The target was a bacterial DUF2442 domain-containing protein.

Target sequence: MGILAAAADERVADVRFDEDRLIVDLMDGRTIAVPLAWYPRLFEATPAQRAHWEKIGAGYGIHWPDIDEDLSTEGLLRGAPAPRVKAA

Starting nanobody (VHH), numbered sequentially along the chain: QVQLVESGGGLAQAGGSLRLSCAASGRTSSIKAMAWFRQPPGKEREFVAAGLVSRDTYYYADSVKGRFTISRDNAKNTVYLQMNSLKPEDTAVYYCAASERSAFAESDDMDYWGQGTQVTVSS

Computed backbone of the complex, before any changes:
């Protein structure tokens, strides 16, 4: 249990969607809303695919297995585009 | 099946730097994610940083953001942790971990662990 309630905690608490935005609630009480158009795989996904997410990176990331998409909360806060696949 | 060997630990002064390495051997093609955890004296093991093998996505605990950088050498199956601006609270045994799944939320999701390397930061 964390005892520094006033400190930032950028771990994911919940993931939600509206018509045109990805909405991410953080453990510290902040909410980030970003345009879905920034994330083409999420934009083109069905509601069921979007709802099927899981935490990764000890809660600092979100993975959508049905569409193979990965985002970090740091990237969302910074306004980063969808991460690129690494070159082999 | 997969062995992980950490190196690069030791003693540093506050404000200093260290670079940890974790070399993976064995059936390394099964690895989807590699991570660093640490266990401070008298505390539970905690997440530090992680990276996915197939994607340019990296994760950092709040306590190390801006100071630590994880990187990977694909050719050597080696992950690194560059630790800058070290603080006494960074003192811990640092563990490398790997998972055969890209999805992991906590230490229990890791399939392989190294033996650990001690990092001690004096003030």
């Amino acid at each position: 249990m964390g005892i520094l309630a006033a400190a930032a905690d950028e771990r994911v608490a919940d993931v939600r969607f509206d018509e045109d935005r990805l909405i991410v609630d953080l453990m510290d009480g902040r909410t980030i809303a970003v345009p879905l158009a920034w994330y083409p795989r999420l934009f083109e996904a069905t509601p069921a695919q979007r709802a099927h997410w899981e935490k990764i990176g000890a809660g600092y990331g979100i993975h959508w297995p049905d569409i193979d998409e990965d985002l970090s909360t740091e990237g969302l806060l910074r306004g980063a585009p969808a991460p690129r696949v690494k070159a082999a | 099946q997969v062995q992980l060997v950490e190196s690069g630990g030791g003693l540093a002064q506050a404000g200093g730097s260290l670079r940890l390495s974790c070399a993976a051997s064995g059936r390394t093609s099964s690895i989807k994610a590699m991570a660093w955890f640490r266990q401070p004296p008298g505390k539970e093991r905690e997440f530090v940083a992680a990276g996915l093998v197939s994607r340019d996505t990296y994760y950092y605990a709040d306590s190390v953001k801006g100071r630590f950088t994880i990187s990977r050498d694909n050719a050597k199956n080696t992950v690194y942790l560059q630790m800058n601006s070290l603080k006494p609270e960074d003192t811990a045994v640092y563990y490398c971990a790997a998972s055969e799944r890209s999805a992991f939320a906590e230490s229990d999701d890791m399939d392989y662990w190294g033996q650990g390397t001690q990092v001690t930061v004096s003030s």

All structures and effects described here came from model predictions, and none was tested experimentally.

The first mutant changed the binder's Leu52 to Tyr in CDR2. The leucine had packed against target Asp70, with its backbone hydrogen-bonded to Lys86. With the starting design as the baseline, the mutation left predicted affinity about level. Tyr52 lay against target Ile56 and hydrogen-bonded to the Gly57 backbone, while binder Ser54 and Arg55 lost hydrogen bonds. Gains and losses probably cancelled, and the starting sequence remained the working design.

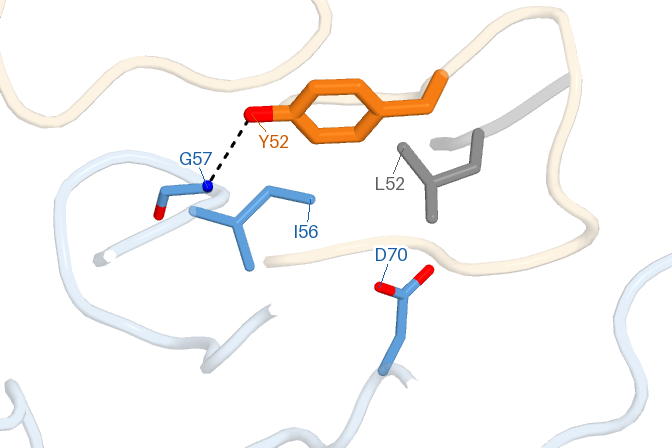
Leu52 to Tyr with target Ile56, Gly57 and Asp70, showing the old side chain in gray, the new one in orange and target residues in blue. Throughout, dashed lines are the polar contacts of just the one model drawn; the discussion ignores those that don't recur across predictions.

Ser102 to Lys replaced a CDR3 residue that only grazed target Ile56 and His63. This mutation was predicted to strengthen binding. Lys102 formed salt bridges with target Asp68 and Asp70, suggesting that a long, positive side chain could reach acidic groups that serine could not. It entered the working design.

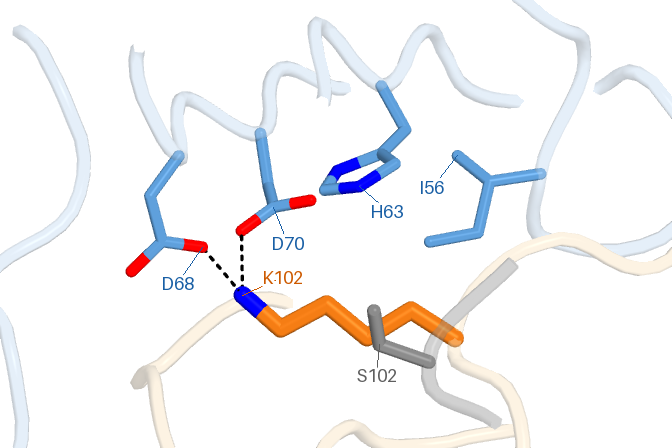
Ser102 to Lys with target Ile56, His63, Asp68 and Asp70.

Lys102 to Tyr then put an aromatic ring in place of the amine paired with those aspartates. Predicted binding fell far behind that of the working design. Tyr102 merely brushed target Ile56, the salt bridges were gone, and binder Arg55 lost contact with Pro83. Bulk apparently could not substitute for charge, so Lys102 stayed.

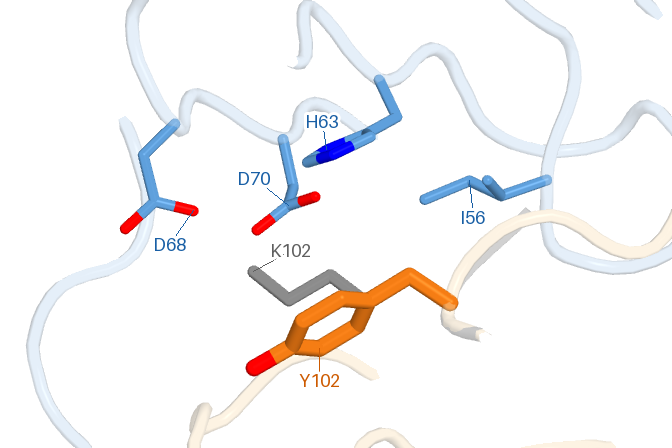
Lys102 to Tyr with target Ile56, His63, Asp68 and Asp70.

The next mutant combined Arg55 to Lys in CDR2 with Phe104 to Met in CDR3. Arg55 had formed salt bridges with target Asp68, Glu69 and Asp70, close to the like-charged Arg41; Phe104 had lain along Gly57 and Ala58. The variant was expected to gain affinity. Lys55 kept the bridges to Glu69 and Asp70 and packed against Asp68 and Arg84, while Met104 kept a backbone hydrogen bond to Ala58. The contacts did not clearly explain the gain, and neither mutation could be credited alone. Both were carried forward.

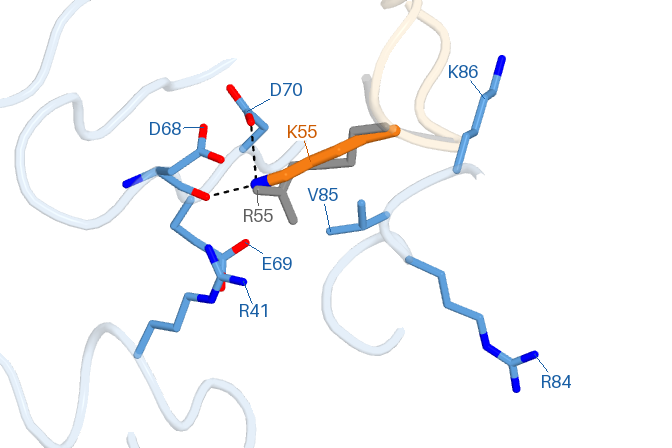
Arg55 to Lys with target Arg41, Asp68, Glu69, Asp70 and Arg84 to Lys86.

Ser54 to Gly and Tyr59 to Ala were made together in CDR2. Ser54 had shared a backbone hydrogen bond with target Lys86, and Tyr59 had rested on Ile56, Gly57, Tyr60, Gly61 and Ser72. Modelled binding deteriorated sharply, and the mutant could not be placed reliably on the target. Removing the broad tyrosine ring was a plausible cause, although glycine might also have loosened the loop. Neither mutation was kept.

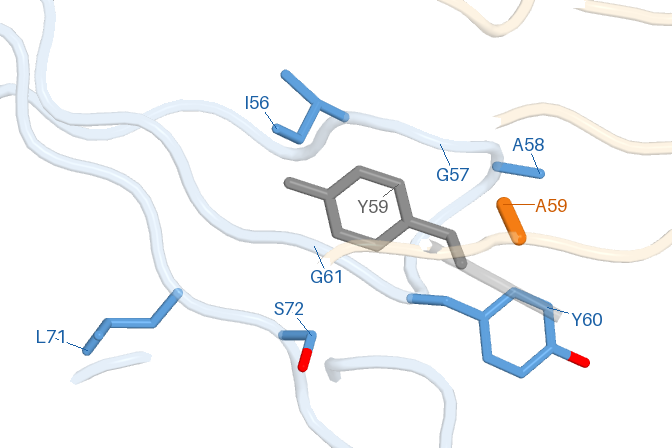
Tyr59 to Ala with target Ile56, Gly57, Tyr60, Gly61 and Ser72.

Leu52 to Arg placed a positive charge where leucine had packed against target Asp70. This variant kept roughly the same predicted affinity. Arg52 formed salt bridges with Asp68 and Asp70, but binder Lys55 lost its own to Glu69 and Asp70. The arginine seemed to compete for an acidic patch that was already served, and Leu52 was retained.

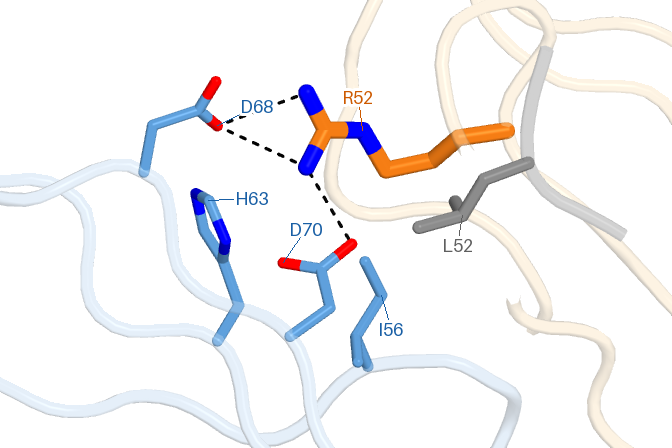
Leu52 to Arg with target Ile56, His63, Asp68 and Asp70.

Lys55 to Ser was paired with Asp56 to Thr. The lysine had engaged target Asp68 to Asp70, while the aspartate had touched Lys86 and bonded backbone to backbone with Arg84. Against the working design, the pair greatly lowered predicted affinity. Neither new residue held a lasting contact, and binder Lys102 no longer packed on Asp70. Loss of the charge at 55 was a likely contributor, though it was not isolated. The mutant was dropped.

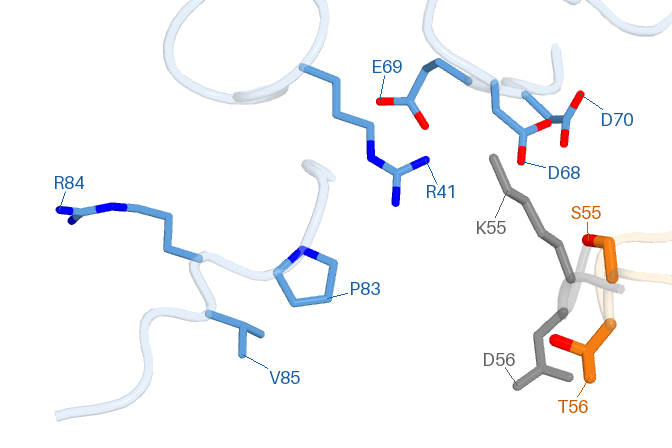
Lys55 to Ser and Asp56 to Thr with target Arg41, Asp68 to Asp70 and Pro83 to Val85.

Val53 to Thr, Lys55 to Arg, Asp56 to Pro and Lys102 to Arg came next. Val53 had skimmed target Lys86, Asp56 had contacted Arg84 and Lys86, and both lysines had bound the acidic patch. The combination was predicted to weaken binding severely. Both arginines bridged to Asp68 and Asp70, but Thr53 and Pro56 made no stable contact, and binder Ser54 and Thr57 lost their hold on Lys86 and Pro83. Preserving charge was evidently not enough, though no single cause could be assigned. None was adopted.

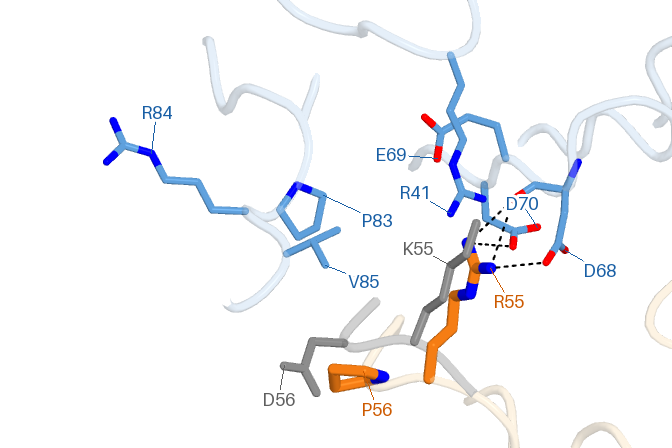
Lys55 to Arg and Asp56 to Pro with target Arg41, Asp68 to Asp70 and Pro83 to Val85.

Ala33 to Ile enlarged a CDR1 residue that had no consistent contact with the target. Computed binding surpassed that of the working design. Ile33 packed against target Ile56, and binder Lys102 now did so too. The branched hydrocarbon probably filled space beside this hydrophobic residue, and Ile33 was carried forward.

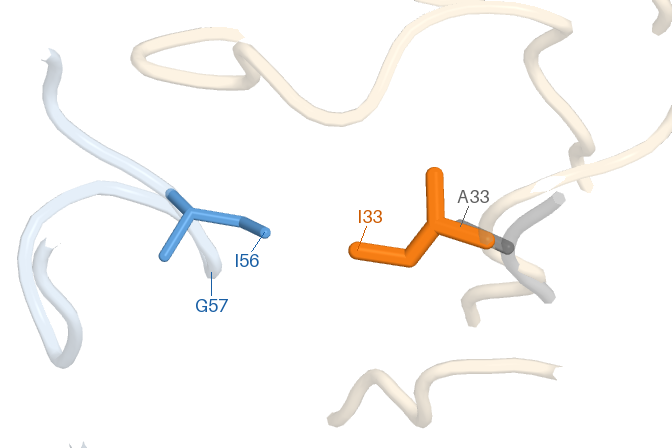
Ala33 to Ile with target Ile56 and Gly57.

Tyr59 to Gln exchanged the ring lying across target Ile56, Gly57, Tyr60, Gly61 and Ser72 for a flexible amide. The variant was expected to lose much of its affinity. Gln59 still touched Ile56, Gly57 and Tyr60 but missed Gly61 and Ser72, and binder Ile33 and Lys102 both came away from Ile56. The flat ring appeared to support the surrounding interface as well as its own contacts. Tyr59 stayed.

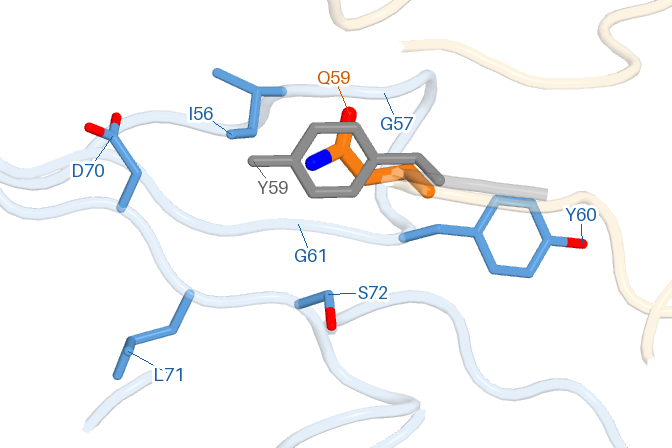
Tyr59 to Gln with target Ile56, Gly57, Tyr60, Gly61 and Ser72.

Another mutant carried Val53 to Trp, Ser54 to Ile, Asp56 to Arg and Ala105 to Ile. The original CDR2 residues had lain along target Arg84 and Lys86, and Ala105 in CDR3 had packed on target Lys55. Predicted binding worsened markedly. None of the new CDR2 residues settled against the target, Ile105 touched Gly57 instead, and binder Lys55 lost its bridge to Glu69. The added bulk may have displaced the loops, and the set was discarded.

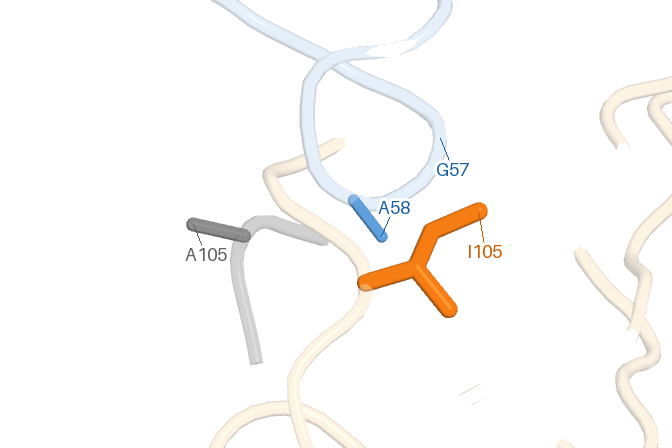
Ala105 to Ile with target Gly57 and Ala58, the old binder overlaid on the new pose.

Glu100 to Asp and Ala105 to Asn were both in CDR3, where Glu100 had made no regular contact and Ala105 had touched target Lys55. The variant's modelled affinity was essentially unchanged. Asp100 remained unengaged and Asn105 packed on the same lysine, so the interface apparently gained nothing. The working design stood.

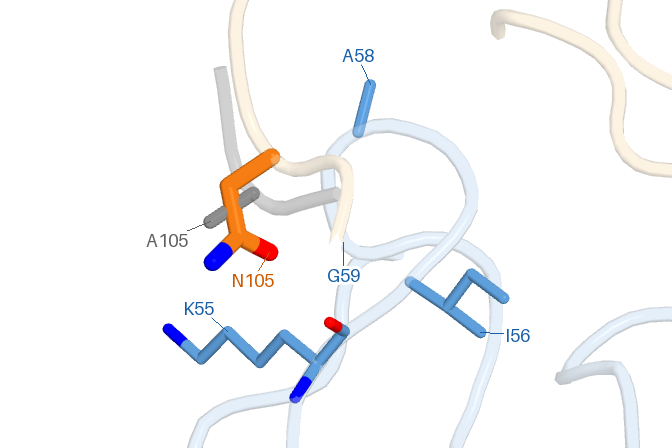
Ala105 to Asn with target Lys55, Ile56, Ala58 and Gly59.

The binder's Lys55 to Val removed the amine that paired with target Glu69 and Asp70. Relative to the working design, this lowered predicted affinity. Val55 touched only Pro83, and a new hydrogen bond from binder Thr57 to the Asp70 backbone did not appear to compensate. A short hydrophobic side chain seemed a poor match for the acidic patch, and Lys55 was kept.

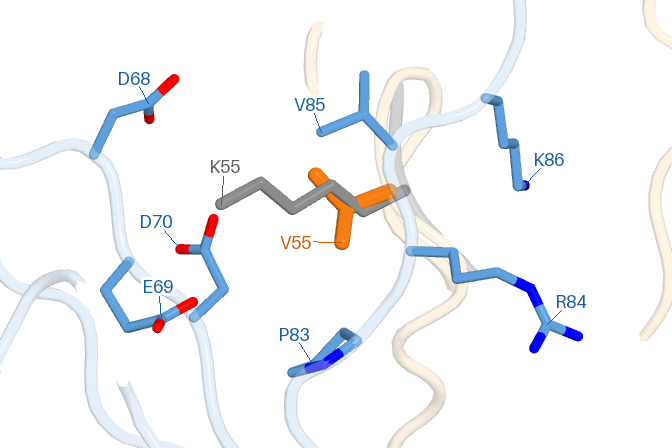
Lys55 to Val with target Asp68 to Asp70 and Pro83 to Lys86.

Leu52 to Ala, Lys55 to Ser, Asp56 to Thr and Lys102 to Ser were then combined. Leu52 had packed on target Ile56 and Asp70, Asp56 had contacted Arg84 and Lys86, and the lysines had paired with the acidic patch. Binding was predicted to weaken drastically. No trustworthy arrangement of the complex emerged, plausibly because both positive anchors were removed at once. The mutant was set aside.

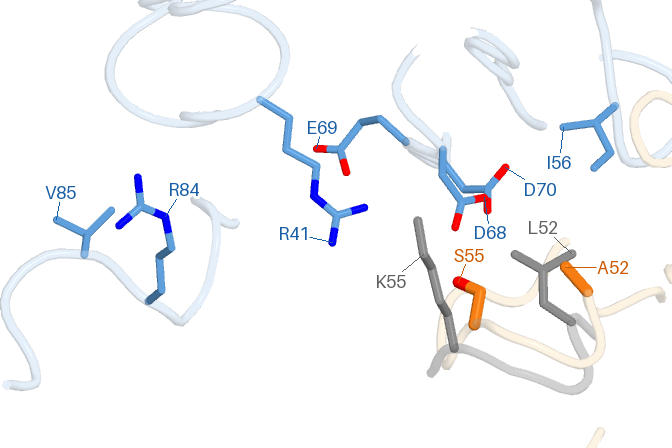
Lys55 to Ser and Leu52 to Ala with target Arg41, Ile56, Asp68 to Asp70, Arg84 and Val85.

Asp56 to Lys reversed the charge of the binder residue beside target Arg84 and Lys86. Predicted binding resembled that of the working design. Lys56 made no persistent contact, binder Leu52 and Ser54 lost their hydrogen bonds to Lys86, and binder Lys55 lost its bridge to Glu69. These contacts therefore seemed to contribute little. The mutation was not taken up.

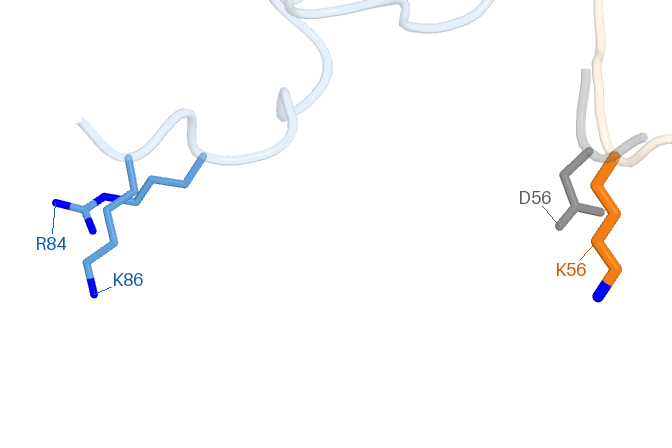
Asp56 to Lys with target Arg84 and Lys86.

Lys55 to His put a shorter, mostly neutral side chain in place of the binder lysine bridging to target Glu69 and Asp70. The variant was expected to lose affinity. His55 hydrogen-bonded to Asp68 but formed no salt bridge, and binder Lys102 stopped packing on Asp70. Together with the valine result, this suggested that the site needed charge and reach. Lys55 remained.

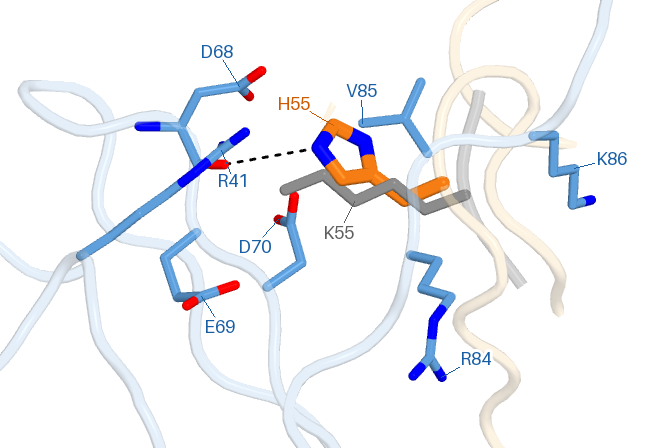
Lys55 to His with target Arg41, Asp68 to Asp70 and Arg84 to Lys86.

Ile33 to Val, Tyr58 to His, Ala103 to Thr and Ala105 to Asp were tried together. The old residues had contacted target Ile56, Lys86, Glu54 and Lys55, respectively. Computed binding held steady. Val33 no longer reached Ile56 and His58 only grazed Ser72, while Thr103 added a hydrogen bond to Glu54 and Asp105 stayed against target Lys55. Gains and losses may have balanced, and the working design was unchanged.

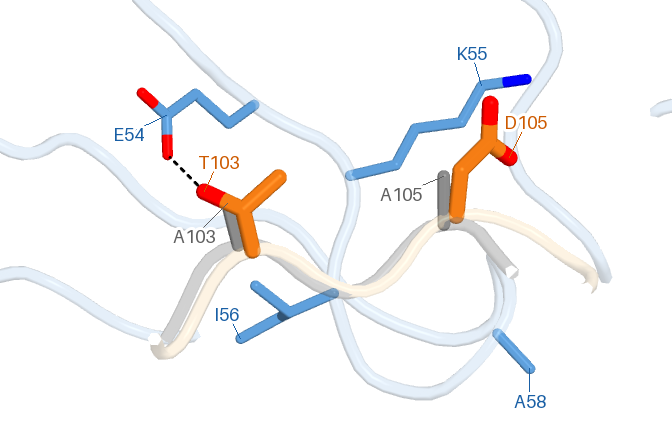
Ala103 to Thr and Ala105 to Asp with target Glu54, Lys55, Ile56 and Ala58.

The following mutant carried Asp56 to Pro, Tyr58 to Thr, Ala105 to Asn and Met110 to Val. Asp56 had contacted target Arg84 and Lys86, Tyr58 had hydrogen-bonded to Lys86, Ala105 had touched target Lys55, and Met110 had no steady partner. This variant gained predicted affinity. Asn105 hydrogen-bonded along the target backbone from Lys55 to Gly59, an arrangement well suited to an amide. Pro56 and Val110 made no lasting contact, Thr58 brushed Ser72, and the hydrogen bonds to Lys86 disappeared. The new network was an attractive explanation, but Asn105 had not formed it alongside Asp100, so it probably depended on the accompanying residues. All four mutations entered the working design.

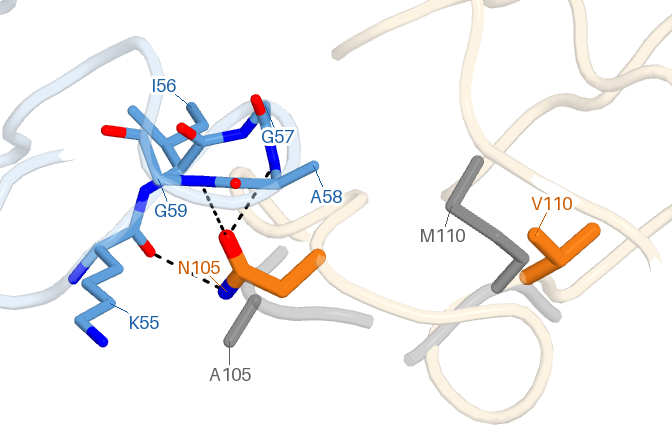
Ala105 to Asn and Met110 to Val with target Lys55 to Gly59.

Ile33 to Phe, Leu52 to Ile, Lys102 to Tyr and Ala103 to Gly were made on that background. Ile33 had packed on target Ile56, Leu52 on Asp70, Lys102 had bridged to Asp68 and Asp70, and Ala103 had bonded to the Gly57 backbone. Compared with the working design, the mutations sharply lowered predicted affinity. Phe33 and Ile52 kept their partners, but Gly103 lost the backbone bond and Tyr102 packed on Ile56 and His63 without salt bridges. Tyr102 had been damaging alone, making it the likeliest contributor. None was kept.

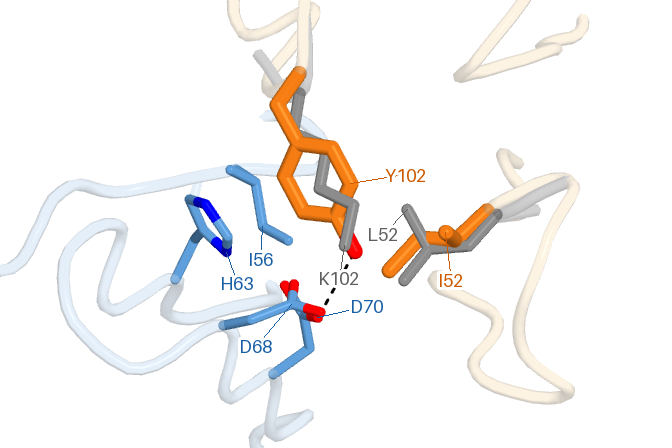
Lys102 to Tyr and Leu52 to Ile with target Ile56, His63, Asp68 and Asp70.

The best design overall carried Ile33, Lys55, Pro56, Thr58, Lys102, Met104, Asn105 and Val110. Its interface was modelled with confidence, and it was predicted to bind far better than the starting nanobody.

Final sequence: QVQLVESGGGLAQAGGSLRLSCAASGRTSSIKIMAWFRQPPGKEREFVAAGLVSKPTTYYADSVKGRFTISRDNAKNTVYLQMNSLKPEDTAVYYCAASERKAMNESDDVDYWGQGTQVTVSS

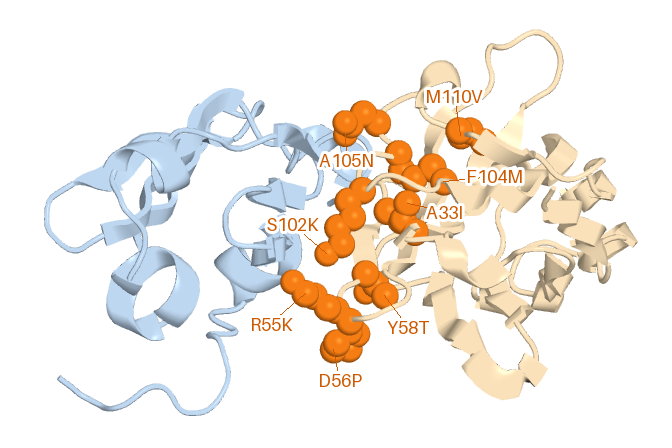
The whole final complex, with the target in pale blue, the binder in pale orange and side chains that differ from the start as orange spheres.

The predictions favored long, positive side chains at binder positions 55 and 102, facing target Asp68 and Asp70, with lysine at both in the best design. They also favored the aromatic ring of Tyr59 across target Ile56, Gly57, Tyr60, Gly61 and Ser72, and a hydrophobic residue at 33 large enough to reach Ile56. Along target residues 55 to 59, the best design used backbone hydrogen bonds from positions 103 and 104 and a network from Asn105, whose value appeared to depend on context. Framework residues Phe47, Ala61, Asp62 and Lys65 surrounded target Tyr60, with Lys65 pairing with Glu10, but these were never varied.

Contacts with the target's tail around Arg84 and Lys86 seemed dispensable, and an extra positive charge at binder position 52 brought no predicted benefit. The predictions argued against uncharged residues at 55 or 102, a smaller side chain at 59, and, less certainly, several bulky substitutions at once in CDR2.